User: The target is the HTH-type transcriptional regulator McbR from Clostridium: MSVLPKIGNKVSLTQRAYDTIKDAIIMNYFKPGDILSEERLADELAISRTPVRSALKMLSIEHLIVLNPSKNVVVSDISPKDVQEVTIVRSSLETTAVSLLASTISENQIIMLKSIVNKQEKAVQNNDYQLFIKFYYEFHVVIGELTNNKWLFEMIKNVNTIMQRYLILSGTLKQHSKKAICEHYCIIDKLEKGDANAAEAKMREHLNNVNEQIFI

The starting nanobody, numbered sequentially along its chain, is: EVQVVESGGGLVQPGGSLRLSCAASGFSSSFSELDIGWYRQAPGNQHERVAIIYSSGGPQYPDSVKGRFTISRDNAKNTGYLQMNSLKSEDTAVYYCATLEKYSSIGFDIYWGQGTQVTVSS

Predicted structure:
């Protein structure tokens, strides 16, 4: 049985619009700097403007779009400076998450993390970089969720959403995907052994390695 | 137990049309709760998503096919469709149907069909 509950198909119109627009931004169907129209989005999604406007506010909080005073909706750009700042926060949050998790993680949760990394391997085997990055994102965010700290989980999810989009746009990990996979397995190994200090060190090393690839 | 089966591929001249079908069965969730995607891969190229239709909304397309491809679903028949119009030689690839079954707000399993060949040539 999965530790996590399955999501049903009854979601609000706001959540449906949010999920659809977010995927389009992350997958670069909506490009940095694109101007989006609430009216056109509502027409394309076959819903009213109210749930679209609400979804756009959620996306603005996550830094995926910019709402300006002239009521234009602009898809955010991501600079190397943005990534540097996000990585500092990401490192603090995710090293804390693995340190906390090392003493509480169950055998079933270890199996779950290994399954996610196996999906990363399959994506690389299929030469599917975007799918690899989606499962890369899942690995980091699930670690946050497994701490059972709602505040930590939501912050980790937010910074990894930004990183997911950047990694897709930049292609940073295309040549380093196998290394990143190995680093994920190393983190799991330290969690499985209950070694909080080692898990923290391996997560910090992994995040530093990814950051170095961004600035080359 | 989960089965995803594509059909409708074939040989077509540039400018022609094809309709692909994706029959899905064996899921613990109902078909209406699945997201359905179409992917393609030519030899040596990246695996590319060319359409997705969400259980909660949709559809989305990359620029390379937008306006030419249309994804749809028939929840009563547990079937997804990809209508491909104005086909170009660049569209030659194996096309895969994928069904995405979410188990949380962030996690999903993906189930692939065997692929169906689409060849655009003259």
């Amino acid at each position: 049985m999965s530790v996590l509950p399955k999501i049903g198909n009854k979601v609000s119109l706001t959540q449906r619009a949010y999920d659809t627009i977010k995927d389009a931004i992350i997958m670069n169907y909506f490009k940095p700097g694109d101007i989006l129209s609430e009216e056109r989005l509502a027409d394309e999604l076959a819903i009213s403007r109210t749930p679209v406007r609400s979804a756009l506010k959620m996306l603005s909080i996550e830094h995926l779009i910019v709402l300006n005073p002239s009521k234009n909706v602009v898809v955010s750009d991501i600079s190397p400076k943005d990534v540097q700042e996000v990585t500092i926060v990401r490192s603090s949050l995710e090293t804390t998450a693995v340190s906390l998790l090392a003493s509480t993680i169950s055998e079933n949760q270890i199996i779950m993390l290994k399954s996610i990394v196996n999906k990363q391997e399959k994506a690389v085997q299929n030469n599917d970089y975007q799918l690899f990055i989606k499962f890369y994102y899942e690995f980091h965010v699930v670690i946050g969720e497994l701490t059972n700290n709602k505040w930590l989980f939501e912050m980790i999810k937010n910074v990894n959403t930004i990183m997911q989009r950047y990694l897709i746009l930049s292609g940073t990990l295309k040549q380093h995907s196998k290394k990143a996979i190995c680093e994920h397995y190393c983190i799991i190994d330290k969690l499985e052994k209950g070694d909080a200090n080692a898990a923290e060190a391996k997560m910090r090393e992994h995040l530093n390695n990814v950051n170095e690839q961004i600035f080359i | 137990e989960v089965q995803v089966v594509e059909s409708g591929g074939g040989l077509v001249q540039p400018g022609g049309s094809l309709r692909l079908s994706c029959a899905a069965s064996g899921f613990s969730s109902s078909f209406s709760e699945l997201d359905i995607g179409w992917y393609r891969q030519a030899p040596g190229n990246q695996h590319e998503r060319v359409a997705i239709i969400y259980s909660s909304g949709g559809p989305q397309y990359p620029d390379s096919v937008k306006g030419r491809f249309t994804i749809s679903r028939d929840n009563a028949k547990n079937t997804g469709y990809l209508q491909m119009n104005s086909l170009k030689s660049e569209d030659t690839a194996v096309y895969y149907c994928a069904t995405l079954e979410k188990y949380s707000s962030i996690g999903f399993d993906i189930y692939w069909g065997q692929g169906t060949q689409v060849t655009v040539s003259s």

Model: Every structure described here, and every gain, loss or tie, is computed rather than measured.

User: What does p.Tyr61Met do in the binder's CDR2?

Model: Tyr61 only grazes the target's Tyr29, yet the variant scores far below the starting design. It has no reliably predicted binding position, and so light a contact does not explain the drop.

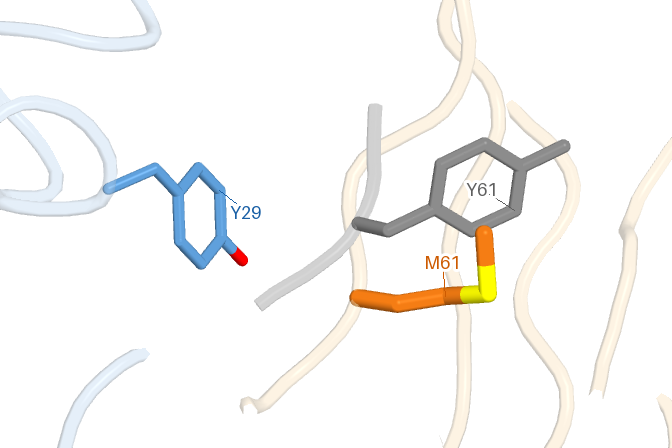
The p.Tyr61Met site near target Tyr29, with the old side chain in gray, the new one in orange and the target in blue. Dashes in these pictures mark polar contacts in a single prediction; the text follows the consensus of the predictions, so the two can differ.

User: What about p.Ser56Asp together with p.Lys102Asn?

Model: Ser56 in CDR2 makes a backbone hydrogen bond to target Arg16, while Lys102 in CDR3 has no stable target contact. The pair is computed to be strongly unfavorable, and the complex is too uncertain to read. This variant alone cannot show which substitution is responsible.

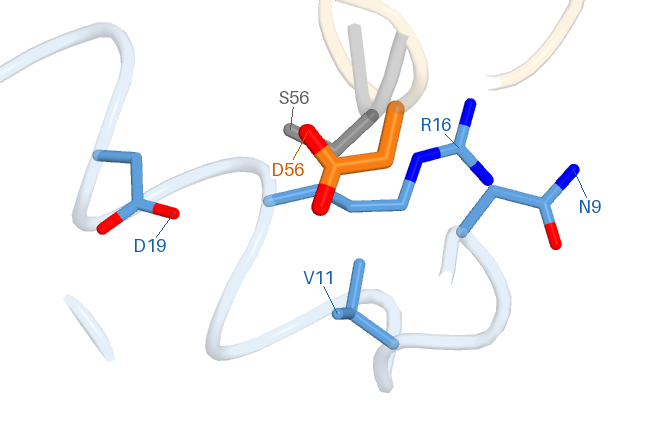
The p.Ser56Asp substitution overlaid on the earlier pose, with target Val11, Arg16 and Asp19.

User: How does p.Ser28Trp fare in CDR1?

Model: Ser28 makes no lasting contact with the target. Tryptophan here is expected to hurt badly, and no dependable pose emerges. Its bulk might disturb the loop, but the contacts offer no explanation.

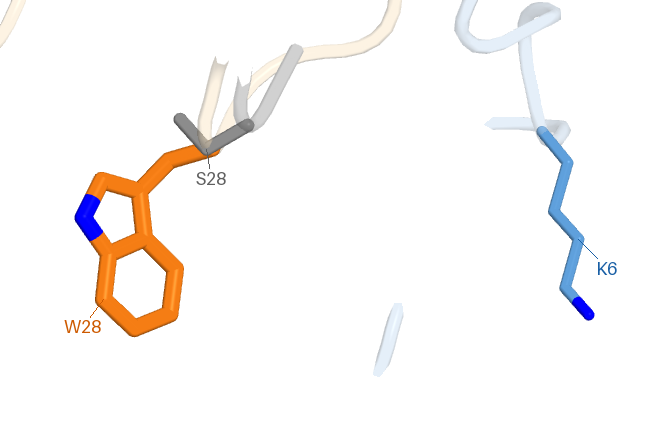
The p.Ser28Trp site, shown with target Lys6.

User: And p.Tyr103Phe in CDR3?

Model: Tyr103 hydrogen-bonds to target Glu138. The variant scores far below the start and cannot be placed with confidence. Phenylalanine keeps the ring and lacks only the hydroxyl, which suggests that this polar tip matters.

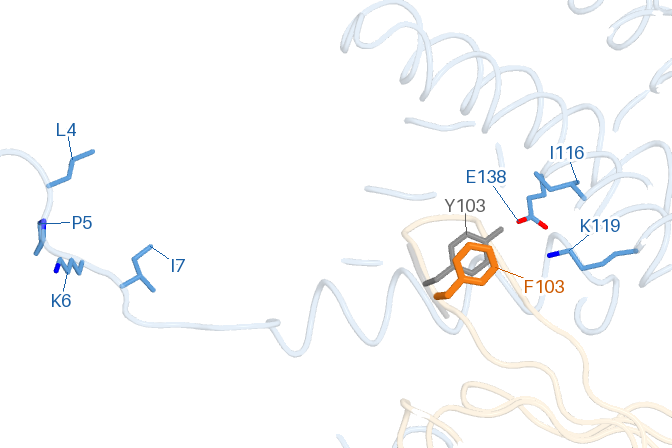
The p.Tyr103Phe site among target residues including Ile116, Lys119 and Glu138.

User: What happens next door with p.Ser104Thr?

Model: Ser104 has no consistent partner on the target in this design. The substitution is computed to be unfavorable, though less severely than the earlier ones, and the pose is uncertain. Threonine's branched side chain may suit the loop poorly, but that is a guess. The starting design remains the current lead.

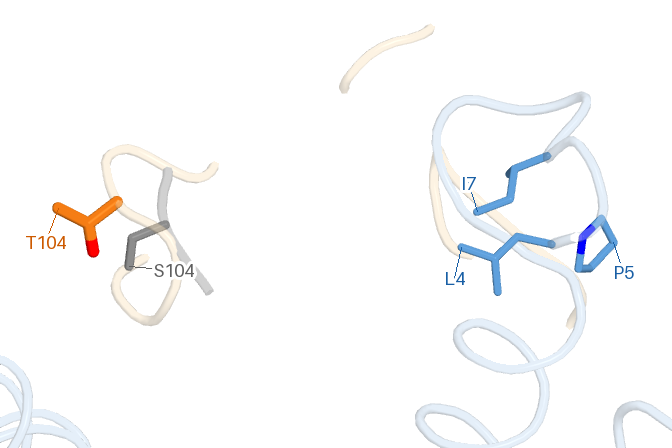
The p.Ser104Thr site with target Leu4, Pro5 and Ile7.

User: What comes of combining p.Leu100Phe and p.Phe108His in CDR3?

Model: Leu100 has no stable target contact, while Phe108 rests against target Phe135 and makes a backbone hydrogen bond to Lys119. This variant scores far above the start and becomes the current lead.

Phe100 now lies against target Lys134. His108 gives up the Phe135 contact, keeps the Lys119 bond and hydrogen-bonds to target Glu138 through both backbone and side chain. Elsewhere, binder Gly58 gains a backbone bond to target Thr20 and binder Tyr103 meets target Met112, while framework Asn45 and Gln46 lose their bonds to target Asn127. Both the added packing and a polar partner for Glu138 plausibly contribute, but their effects cannot be separated.

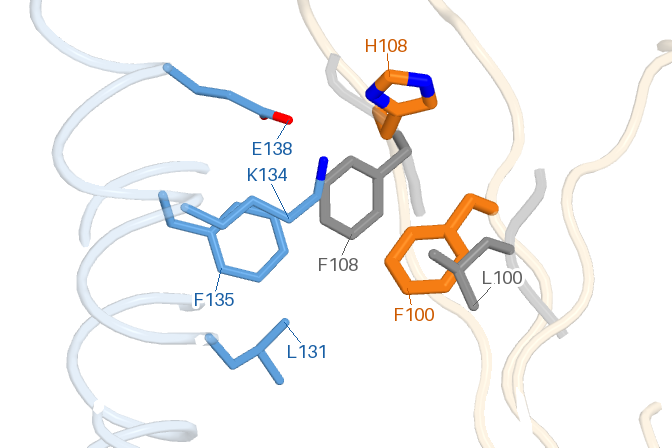
The p.Leu100Phe and p.Phe108His sites with target Leu131, Lys134, Phe135 and Glu138.

User: On that background, what does p.Ser105Glu do?

Model: Ser105 in CDR3 hydrogen-bonds to target Glu145 through its backbone and side chain. Glutamate is expected to help, and it joins the current lead. It keeps the backbone bond, leans on target Phe153 and forms a salt bridge with Lys157. These gains apparently outweigh the cost of sitting near the target's negatively charged Glu145 and Glu154.

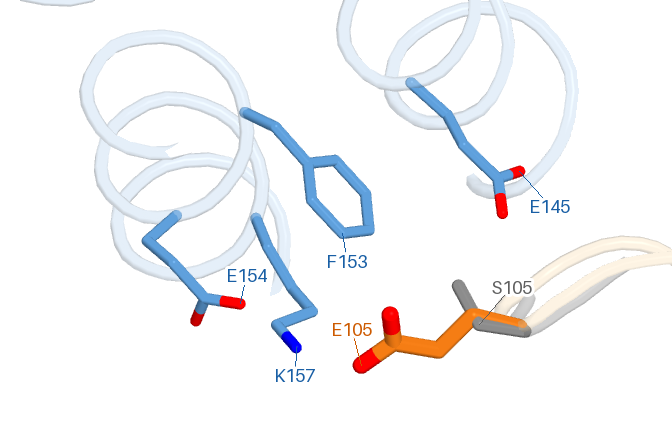
The p.Ser105Glu site with target Glu145, Phe153, Glu154 and Lys157.

User: And p.Glu105Leu at the same position?

Model: Glu105 holds those contacts with target Glu145, Phe153 and Lys157. Leucine scores far below the current lead, with no trustworthy pose. It could in principle pack against phenylalanine, but it cannot pair with lysine or hydrogen-bond as a serine side chain does. This charged patch probably needs a polar partner.

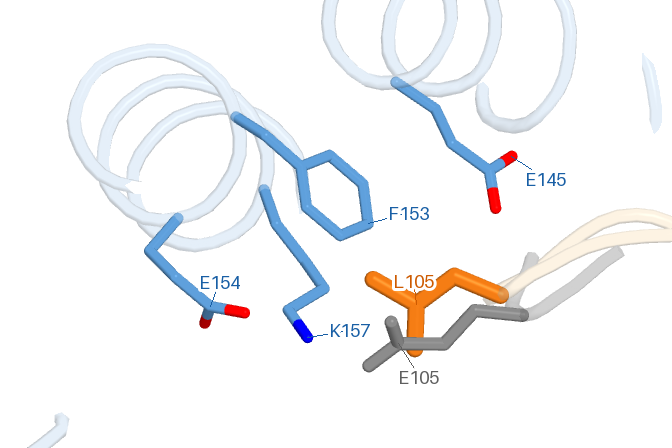
The p.Glu105Leu substitution overlaid on the earlier pose, with target Glu145, Phe153, Glu154 and Lys157.

User: How does p.Tyr103Leu compare?

Model: In the current lead, Tyr103 sits against target Met112. Leucine is computed to be highly unfavorable and leaves the binder's placement unresolved. Since phenylalanine also fares poorly, hydrophobicity alone seems insufficient. Tyrosine's reach and hydroxyl may both count, although the Met112 contact does not show why.

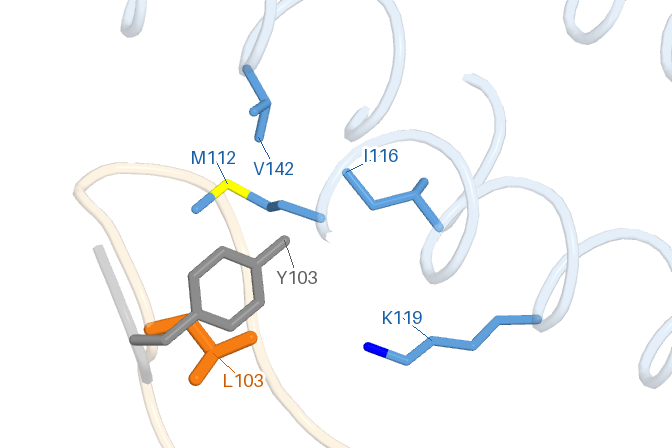
The p.Tyr103Leu substitution overlaid on the earlier pose, with target Met112, Ile116, Lys119 and Val142.

User: Back in CDR2, what about p.Gly57Leu?

Model: Gly57 just brushes target Arg16 and Thr20. The variant scores far below the current lead. Leu57 settles against target Asp23, Ala24 and Tyr29, and the binder shifts. Its Tyr39 and Arg49 gain polar contacts with target Asp128, but its Gln41 and His47 lose their hydrogen bonds to the target loop from Asn126 to Asp128. Accommodating leucine seems to pull the framework out of a better arrangement.

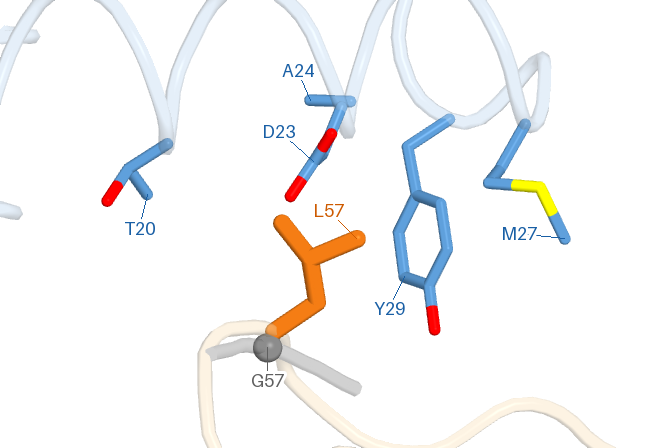
The p.Gly57Leu site with the old binder overlaid on the new pose, beside target Asp23, Ala24 and Tyr29.

User: What if p.Gly57Asn comes with p.Gly58Gln?

Model: Gly57 has only those faint contacts, and the Gly58 backbone bonds to target Thr20. The pair scores about level with the current lead and is not carried forward. Asn57 finds no regular partner, and Gln58 bonds to the backbone of target Leu45 instead. Binder Ser56 gains packing against target Arg16 but loses a bond to Asp19, so the exchanges may simply cancel.

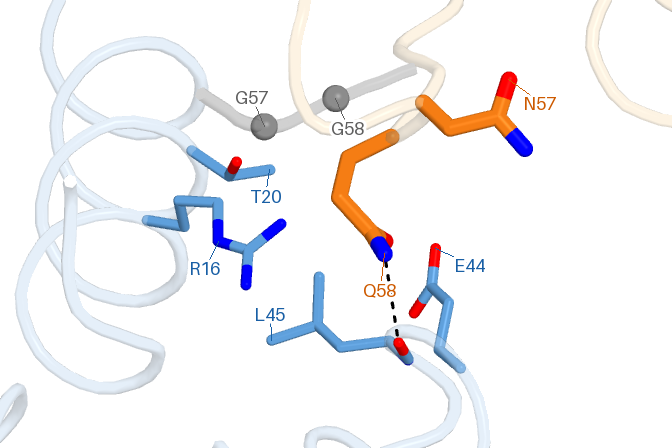
The p.Gly57Asn and p.Gly58Gln sites with target Arg16, Thr20, Glu44 and Leu45.

User: What is the prediction for p.His108Trp?

Model: His108 hydrogen-bonds to target Lys119 through its backbone, and to Glu138 through backbone and side chain. Tryptophan is expected to hurt greatly, and the complex becomes uncertain. The site accommodates the single rings of phenylalanine and histidine, so the double ring may be too large.

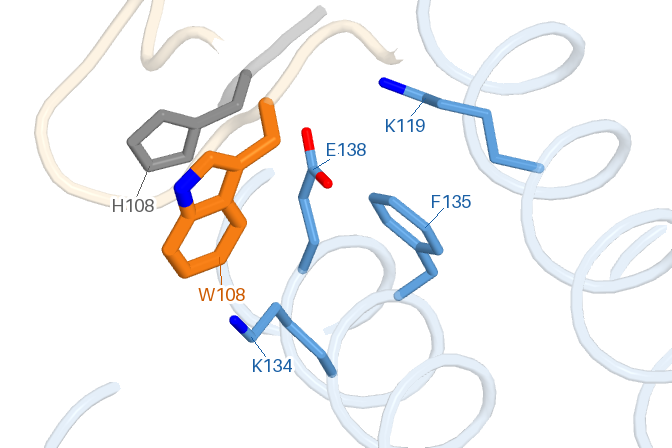
The p.His108Trp site with target Lys119, Lys134, Phe135 and Glu138.

User: What does p.Ser56Asp do by itself?

Model: Ser56 now touches target Val11 and hydrogen-bonds to Asp19. Aspartate alone scores far below the current lead, with no reliable pose. A likely reason is that it swaps a hydrogen-bond donor for a negative charge beside Asp19. That could also account for the earlier paired variant, though the effect of p.Lys102Asn remains unknown.

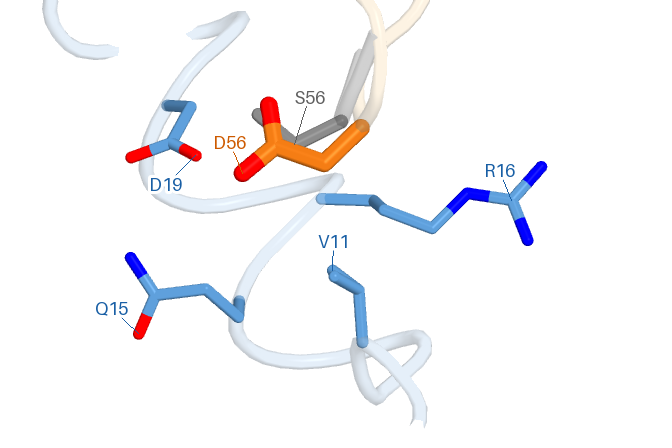
The p.Ser56Asp substitution overlaid on the earlier pose, with target Val11, Gln15, Arg16 and Asp19.

User: How about p.Pro59Thr?

Model: Pro59 in CDR2 makes only glancing contact with target Thr20. Threonine is computed to be favorable and is kept in the current lead. Its backbone hydrogen-bonds to Thr20, replacing the bond from binder Gly58. Binder Tyr54 and Ser56 gain packing against target Asp19 and Gln15, respectively, while binder Gln60 stops packing against Thr20 and binder Asp63 loses its salt bridge to target Lys31. Removing proline frees a backbone NH and relaxes the chain, which may let the loop fit the helix better.

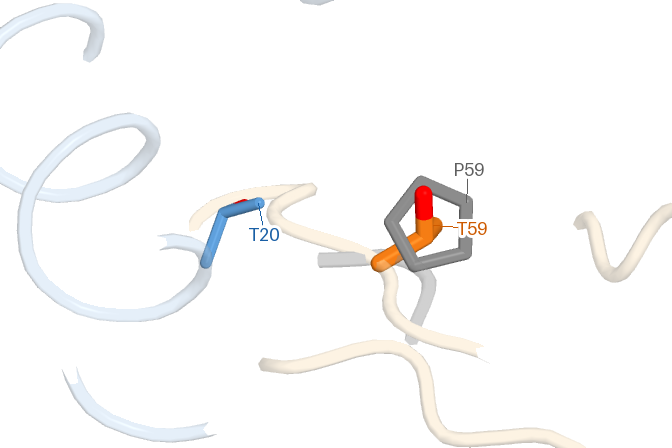
The p.Pro59Thr site beside target Thr20.

User: What follows from p.Ile106Glu in CDR3?

Model: Ile106 nestles among target Glu138, Val141, Val142, Phe153 and Lys157. Glutamate scores far below the current lead, and no convincing pose is found. Burying a charge against two valines and a phenylalanine, close to another glutamate, is probably costly.

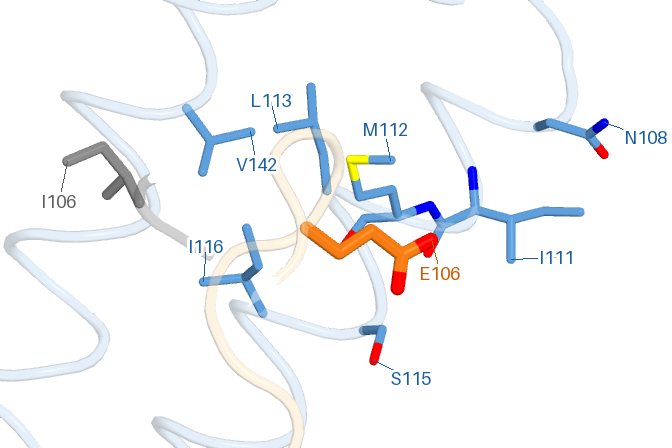
The p.Ile106Glu substitution overlaid on the earlier pose, with target residues including Met112, Ile116 and Val142.

User: And p.Tyr54Phe in CDR2?

Model: Tyr54 lies against target Asp19 and Asp23 and hydrogen-bonds to Asp23. The substitution is computed to be very unfavorable, leaving the binding geometry in doubt. Without its hydroxyl, the ring presumably faces two acidic side chains with no hydrogen bond to offer.

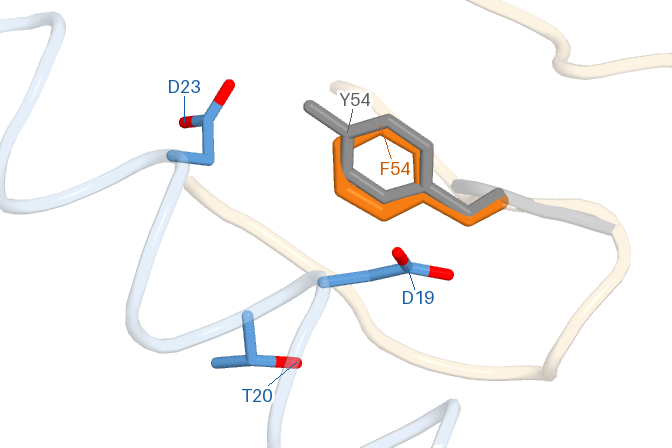
The p.Tyr54Phe substitution overlaid on the earlier pose, with target Asp19, Thr20 and Asp23.

User: What does p.Gly57Glu do?

Model: Gly57 lightly touches target Arg16. Glutamate is computed to be roughly neutral, so the current lead keeps glycine. Glu57 does form a salt bridge with Arg16, but the gain may be offset by shedding water or losing glycine's flexibility.

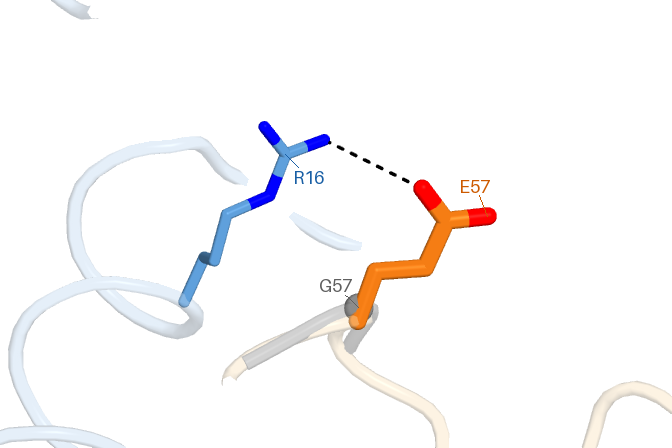
The p.Gly57Glu site beside target Arg16.

User: Which design comes out best overall?

Model: It carries p.Pro59Thr, p.Leu100Phe, p.Ser105Glu and p.Phe108His, scores far above the start and has a confidently predicted interface. Its sequence is: EVQVVESGGGLVQPGGSLRLSCAASGFSSSFSELDIGWYRQAPGNQHERVAIIYSSGGTQYPDSVKGRFTISRDNAKNTGYLQMNSLKSEDTAVYYCATFEKYSEIGHDIYWGQGTQVTVSS

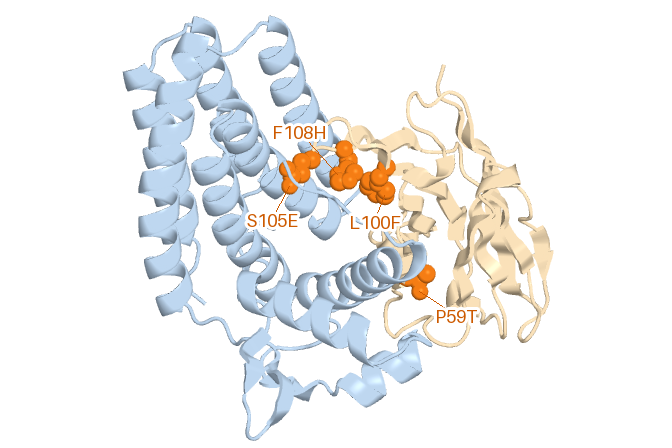
The whole final complex, with the target in pale blue, the binder in pale orange and the side chains that differ from the start as orange spheres.

User: What does this target want from a binder?

Model: The predictions favor a CDR3 that matches a mixed surface residue by residue: hydrophobic Ile106 against target Val141, Val142 and Phe153, acidic Glu105 reaching target Lys157, tyrosine at 103 and serine at 104. Phe100 and His108 are favored as a pair, meeting target Lys134 and Glu138, respectively.

In CDR2, they favor uncharged hydrogen-bonding groups: the Tyr54 and Ser56 hydroxyls for target Asp23 and Asp19, and the Thr59 backbone for target Thr20. Framework Gln41 and His47 appear worth preserving for their bonds to the target loop around Asn127.

They disfavor negative charge at binder positions 56 and 106, loss of the hydroxyl at 54 or 103, leucine at 57 or 105, and tryptophan at 108. Position 57 tolerates the polar residues tried without benefiting. Even Ser28 and Tyr61, with little or no target contact, are expected to do better than their replacements, so a sparsely contacting position is not necessarily free to change.